Q: The target is a gammaproteobacterial chorismate mutase: MNMTRHQQISPATPSTILQPMRDQLDRINTHLVDLLGERMSVCMEIAELKAAHDIPMMQPKRIVQVMDQLASHASKVGLRPDYVQSVFKLIIEETCNQEERLIQQRLGQGQRS
The starting design is a 68-residue minibinder: SKKKIQEAFIKKGEEINAFFKELKKERVKEARKTGSEEAVERVKFELRKAKNRALLPAMSVYLKLIHQ

Predicted complex (target, then binder):
């Protein structure tokens, strides 16, 4: 730290030093949310197809396959497999919640699907 | 072992799916006797909701066991 406050030398604060990294994290977080939204849209389209063909939404063998693939990919990118699988557990749970809401909205609108 | 845990979850999940499939047949049949087509669709929705609520805890247990 400089003992003098010259015009050409301003003391760096923790906020100004970290700001470029915080900006990068903000962009990454936005991209993560965009991808979650895209995933949700695809899942809702699949859910309608499964309901129309009487296919179970939660297919246990598929869930095991997906969780194994996630664990393998997590290791490749330096993340703990259990951490990534726990994140996707939450994502899957919310997907099931949103499927429920979508079907309930259609019944409440008087639409027949 | 991991394989045994995976197989137990698959068996449990398939049993839950089969149980609700048969229950849906019974409840849809009853709803058609005394209700409208809207009543039938509401029965299907409630059973799908109940099935998901049974499957999600089973998935949570499976992940908890493989993370030990």
């Amino acid at each position: 730290m400089n003992m003098t406050r010259h015009q050409q030398i301003s003391p760096a604060t923790p906020s100004t030093i970290l700001q470029p990294m915080r900006d990068q994290l903000d962009r990454i977080n936005t991209h993560l949310v965009d991808l979650l939204g895209e995933r949700m849209s695809v899942c809702m389209e699949i859910a309608e197809l499964k309901a129309a063909h009487d296919i179970p939404m939660m297919q246990p063998k598929r869930i095991v396959q997906v969780m194994d693939q996630l664990a393998s990919h997590a290791s490749k990118v330096g993340l703990r497999p259990d951490y990534v699988q726990s994140v996707f557990k939450l994502i899957i749970e919310e997907t099931c919640n949103q499927e429920e809401r979508l079907i309930q909205q259609r019944l409440g609108q008087g639409q027949r699907s | 072992s991991k394989k045994k845990i995976q197989e137990a979850f698959i068996k449990k999940g398939e049993e839950i799916n089969a149980f609700f499939k048969e229950l849906k047949k019974e409840r849809v049949k009853e709803a058609r006797k005394t209700g409208s087509e809207e009543a039938v669709e509401r029965v299907k929705f409630e059973l799908r909701k109940a099935k998901n609520r049974a499957l999600l805890p089973a998935m949570s247990v499976y992940l908890k066991l493989i993370h030990q």
How does it sit?

A: Every structure and binding outcome here comes from computation, not experiment. On binder helix 1, Phe9 and Ile10 lie around target Val64. On helix 2, Leu55, Leu56, Met59, Tyr62 and Leu63 cover a hydrophobic stretch including target Met58, Ile63 and Met67. Salt bridges reach target Asp54, Asp68, Glu99 and Glu100.

Q: Each round mutates the best design so far. What happens to binding with K2G+N52Q?

A: It is predicted to weaken. Binder Gln52 rests against target Cys96, but Gly2 gives up the salt bridge to target Asp68.

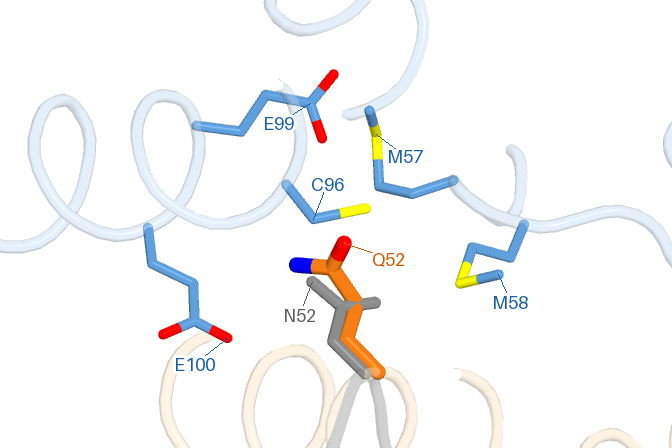
N52Q near target Met58, Cys96 and Glu99, with the old side chain gray, the new orange and target residues blue. Each close-up shows one of several predicted models, with close polar atoms joined by dashes; the text counts only contacts that most of the models share.

Q: Would N52R+L56R mature affinity?

A: No, predicted affinity erodes sharply. Binder Leu56 lies against target Met58, Glu93 and Cys96. Two arginines a turn apart may crowd this area, but no reliable pose emerges to show it.

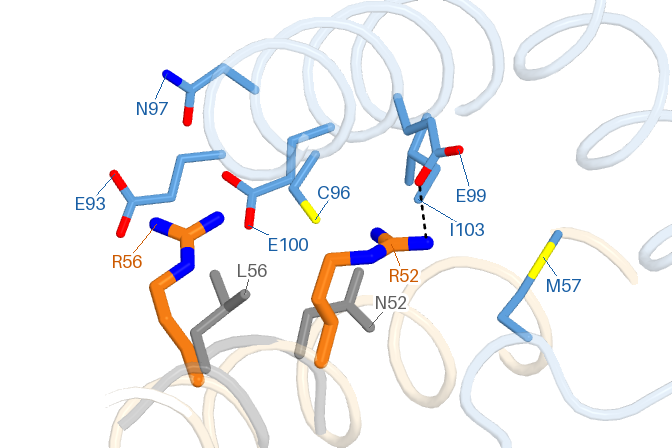
N52R+L56R near target Glu93, Cys96 and Glu100.

Q: In which direction does F9L+N17F+K24R+N52H push binding?

A: Far downward, in the prediction. The mutations alter side chains that meet target Pro60, Met58 and Asp54, but the pose is too uncertain to suggest which matters.

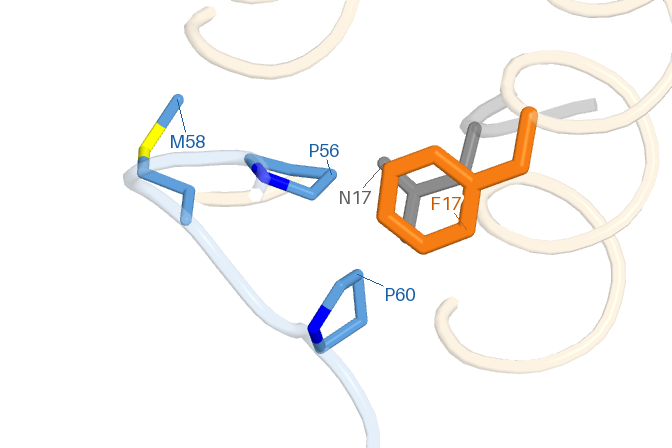
N17F near target Pro56, Met58 and Pro60.

Q: Claim: F9Y+R48Y binds better than the best design so far. Agree or disagree?

A: Agree, it is predicted to bind better, and both mutations carry forward. Binder Tyr9 keeps the ring contacts with target Pro60, Ile63 and Val64. Binder Tyr48 trades a salt bridge with target Glu99 for a hydrogen bond and lies against target Met57, Glu100 and Ile103. Either tyrosine could be responsible.

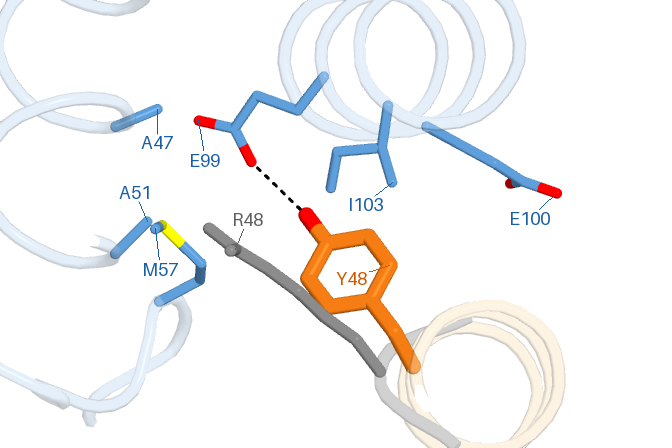
R48Y near target Met57, Glu99 and Ile103.

Q: How does F19Y+L56R+L63F+H67L look?

A: Promising: modelled binding improves, and all four are kept. Binder Arg56 still covers target Met58 and Cys96 while adding hydrogen bonds to target Asn97 and the Glu93 backbone, a plausible fit for its greasy stem and polar tip. The larger binder Phe63 adds target Ile63 and Ile92 to its contacts. Binder Leu67 swaps a hydrogen bond for packing along target Gln85, Ser86 and Lys89, while binder Tyr19 makes no lasting contact. The pose shifts, and binder Tyr48 now hydrogen-bonds to the backbone of target Ile55.

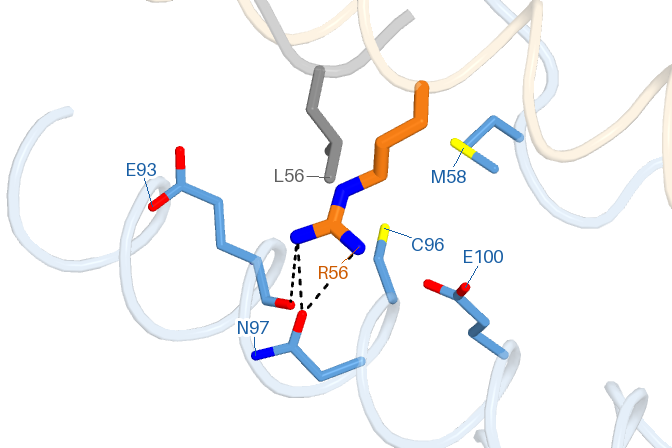
L56R near target Glu93, Cys96 and Asn97.

Q: What happens if we go with Q6K+Y9L+Y48F+F63Y?

A: Predicted binding gets much weaker. Binder Lys6 gains a salt bridge to target Asp68, but binder Leu9 touches only target Pro60. Binder Phe48 lacks the hydroxyl for the backbone hydrogen bond, and binder Tyr63 loses target Ile63 and Ile92.

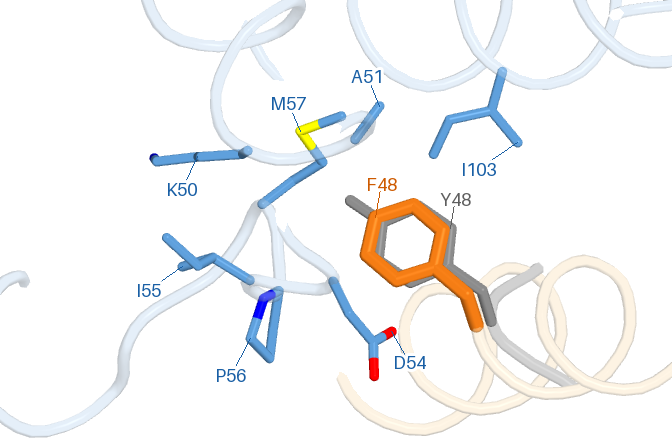
Y48F near target Ala51, Asp54 and Ile55.

Q: Would E37D+E38N+I66S+L67M count as affinity-maturing?

A: No, computed affinity erodes. Binder Ser66 gains a hydrogen bond to target Lys89, but the neutral Asn38 drops the binder's salt bridge to target Arg112, and binder Met67 lets go of target Gln85 and Ser86.

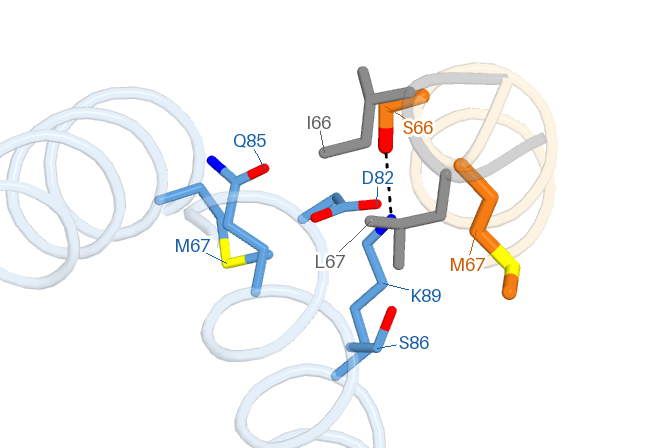
I66S+L67M near target Gln85, Ser86 and Lys89.

Q: Which way does Y9F+F63L push binding?

A: Downward, by prediction. Binder Phe9 keeps the same partners, whereas binder Leu63 no longer reaches target Ile63 and Ile92. That suggests the ring at 63 matters, though the missing hydroxyl at 9 may contribute.

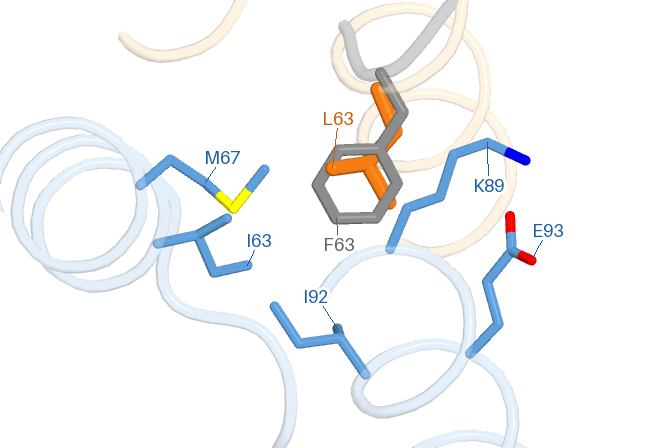
F63L near target Ile63, Met67 and Ile92.

Q: Claim: F45M+L55M+Y62P+F63M beats the best design so far. Agree?

A: Disagree; it is expected to bind far worse. Three binder rings disappear: Met45 loses target Ile103, Met63 keeps only target Met67, and Pro62 has no stable partner. Proline may also distort helix 2.

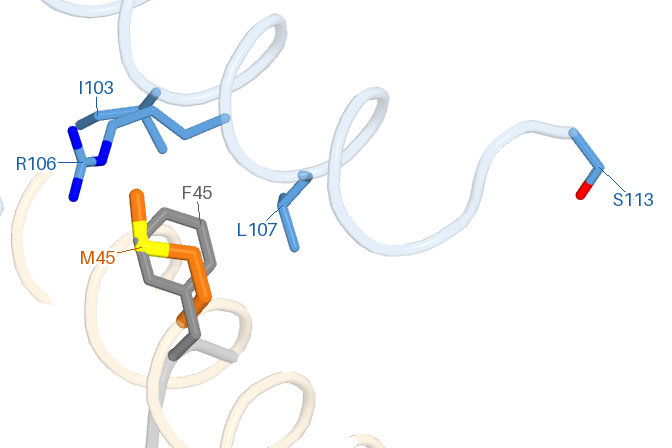
F45M near target Ile103, Arg106 and Leu107.

Q: How does R53E+Y62G look for binding?

A: Poor; modelled binding deteriorates. Reversing the charge at binder position 53 breaks the salt bridge to target Glu100, and binder Gly62 has no side chain to cover target Ile63 and Val64.

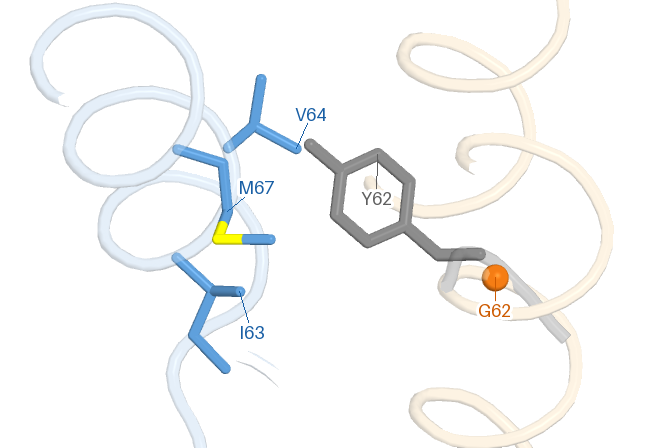
Y62G near target Ile63, Val64 and Met67.

Q: What happens with K2S+N17W+K49N+R53N?

A: Binding is predicted to weaken. Binder Trp17 settles on target Pro56 and binder Asn49 hydrogen-bonds to target Gln104, but these apparently fail to repay the lost salt bridges to target Asp68 and Glu100.

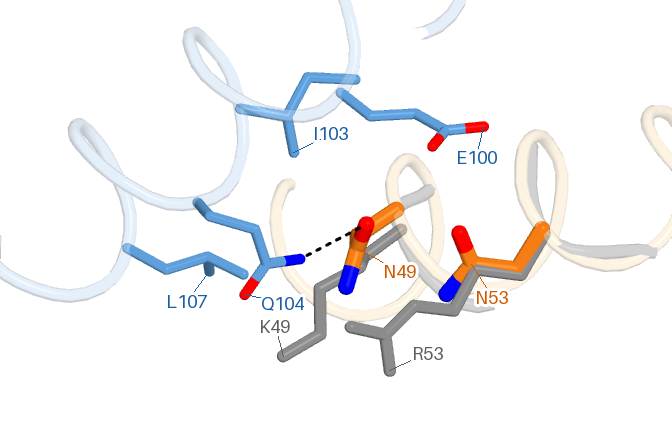
K49N+R53N near target Glu100, Gln104 and Leu107.

Q: Is E38Y+N52W+L55W+M59I an affinity-maturing change?

A: No, predicted affinity falls steeply. Both tryptophans find contacts, but the pose shifts, perhaps to fit their bulk. The hydrogen bond to target Met57's backbone and the salt bridge to target Arg112 vanish. Binder Ile59 keeps only target Ile63, where methionine also reaches target Met58, Ile92 and Cys96.

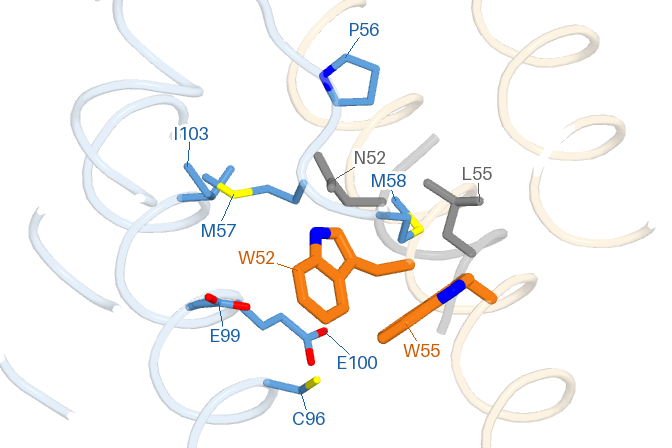
N52W+L55W near target Met57, Met58 and Cys96.

Q: In which direction does Y9L+I66A move binding?

A: Far downward, as modelled. Binder Ile66 only grazes the target, so the likelier cause is binder Leu9, which loses the ring's contacts with target Ile63 and Val64.

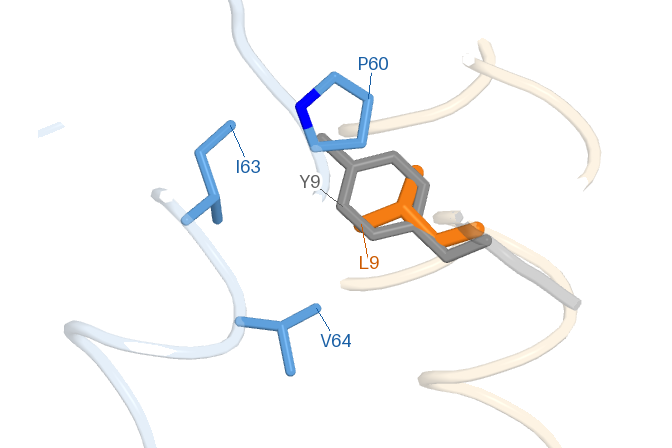
Y9L near target Pro60, Ile63 and Val64.

Q: Claim: K51Y+N52V+Y62W+L67Y makes a better binder. Agree or disagree?

A: Disagree; predicted binding is much worse. The binder shifts, and its Tyr51 hydrogen-bonds to the backbone of target Met57 and Met58. However, binder positions 48 and 52 lose their own hydrogen bonds to the target backbone, and binder Trp62, despite its size, holds no contact.

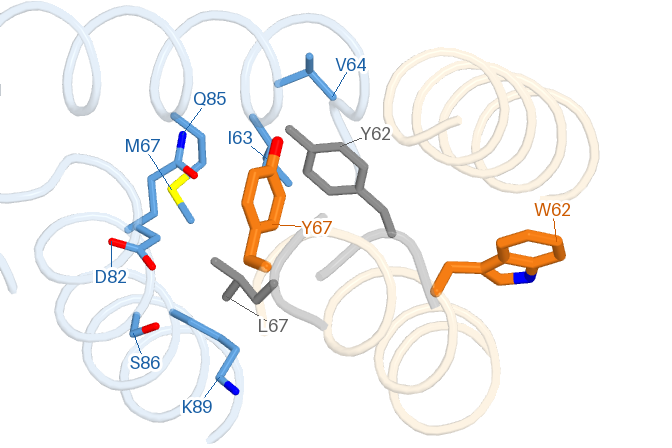
Y62W+L67Y near target Val64, Met67 and Gln85.

Q: How does Y9F+Y48F+M59G+F63L look?

A: Very poor; computed binding deteriorates greatly. Binder Gly59 gives up nearly all of methionine's packing and binder Leu63 loses target Ile63 and Ile92, probably leaving the hydrophobic centre underfilled. Binder Phe48 also forfeits the hydrogen bond to target Ile55.

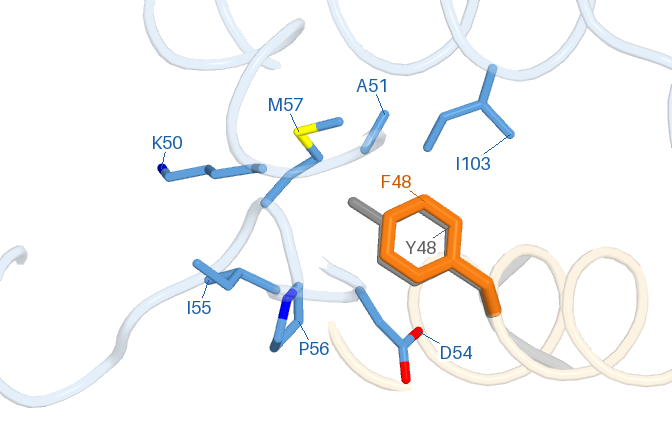
Y48F near target Ile55, Met57 and Ile103.

Q: What happens if we take Y9L+F45Y+K51N+L67M?

A: Predicted binding gets far weaker. Binder Tyr45 and Met67 preserve the contacts at their positions, while binder Leu9 touches only target Ile63. Losing the ring at 9 is again the main suspect.

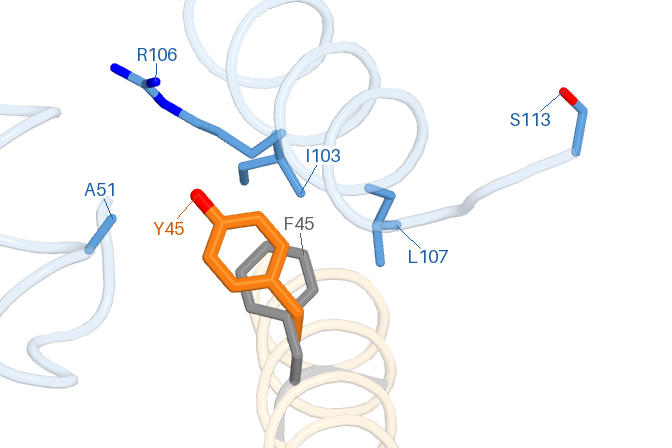
F45Y near target Ala51, Ile103 and Leu107.

Q: Would F45L+K51M+M59G+Y62F mature affinity?

A: No, it is expected to erode affinity severely. Binder Phe62 still covers target Ile63 and Val64, so the cost more likely comes from binder Gly59, which only brushes target Met58, and binder Leu45, which loses target Ile103.

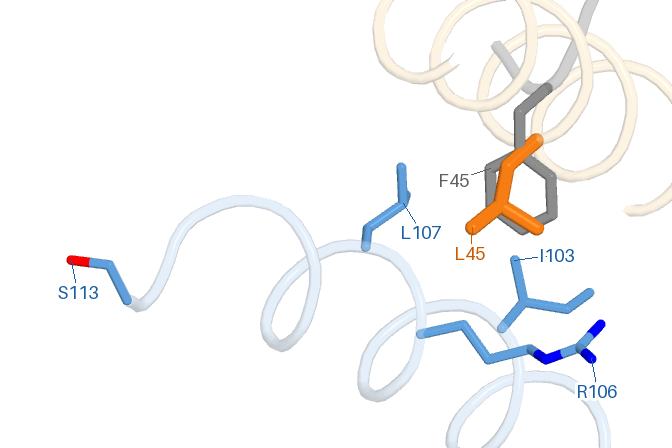
F45L near target Ile103, Arg106 and Leu107.

Q: Which design is best overall?

A: The one from round five, carrying F9Y+F19Y+R48Y+L56R+L63F+H67L. It is predicted to bind far better than the start, with a confidently modelled interface.
Its sequence is: SKKKIQEAYIKKGEEINAYFKELKKERVKEARKTGSEEAVERVKFELYKAKNRALRPAMSVYFKLILQ

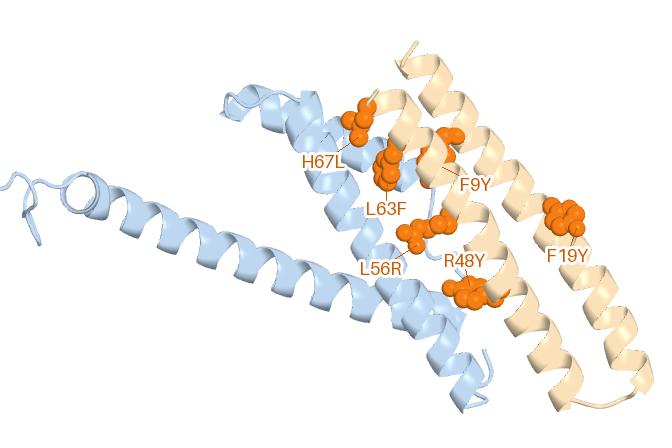
The final complex, with the target pale blue, the binder pale orange and side chains that differ from the start as orange spheres.

Q: What does this target want from a binder?

A: The predictions favor broad hydrophobic cover around target Ile63, Val64 and Ile92, supplied by aromatic rings at binder positions 9 and 62, methionine at 59 and phenylalanine at 63. Around target Ile103, they favor binder Phe45 and Tyr48, whose hydroxyl can reach the target backbone. Binder Asn52 and Arg56 add hydrogen bonds, and binder Lys2, Glu38 and Arg53 pair with target Asp68, Arg112 and Glu100, respectively.

They disfavor leucine at binder position 9, glycine or isoleucine at 59, glycine or proline at 62, bulky residues at 52 and removal of those charge pairs. Because the mutations come in groups, each single-position preference remains an inference.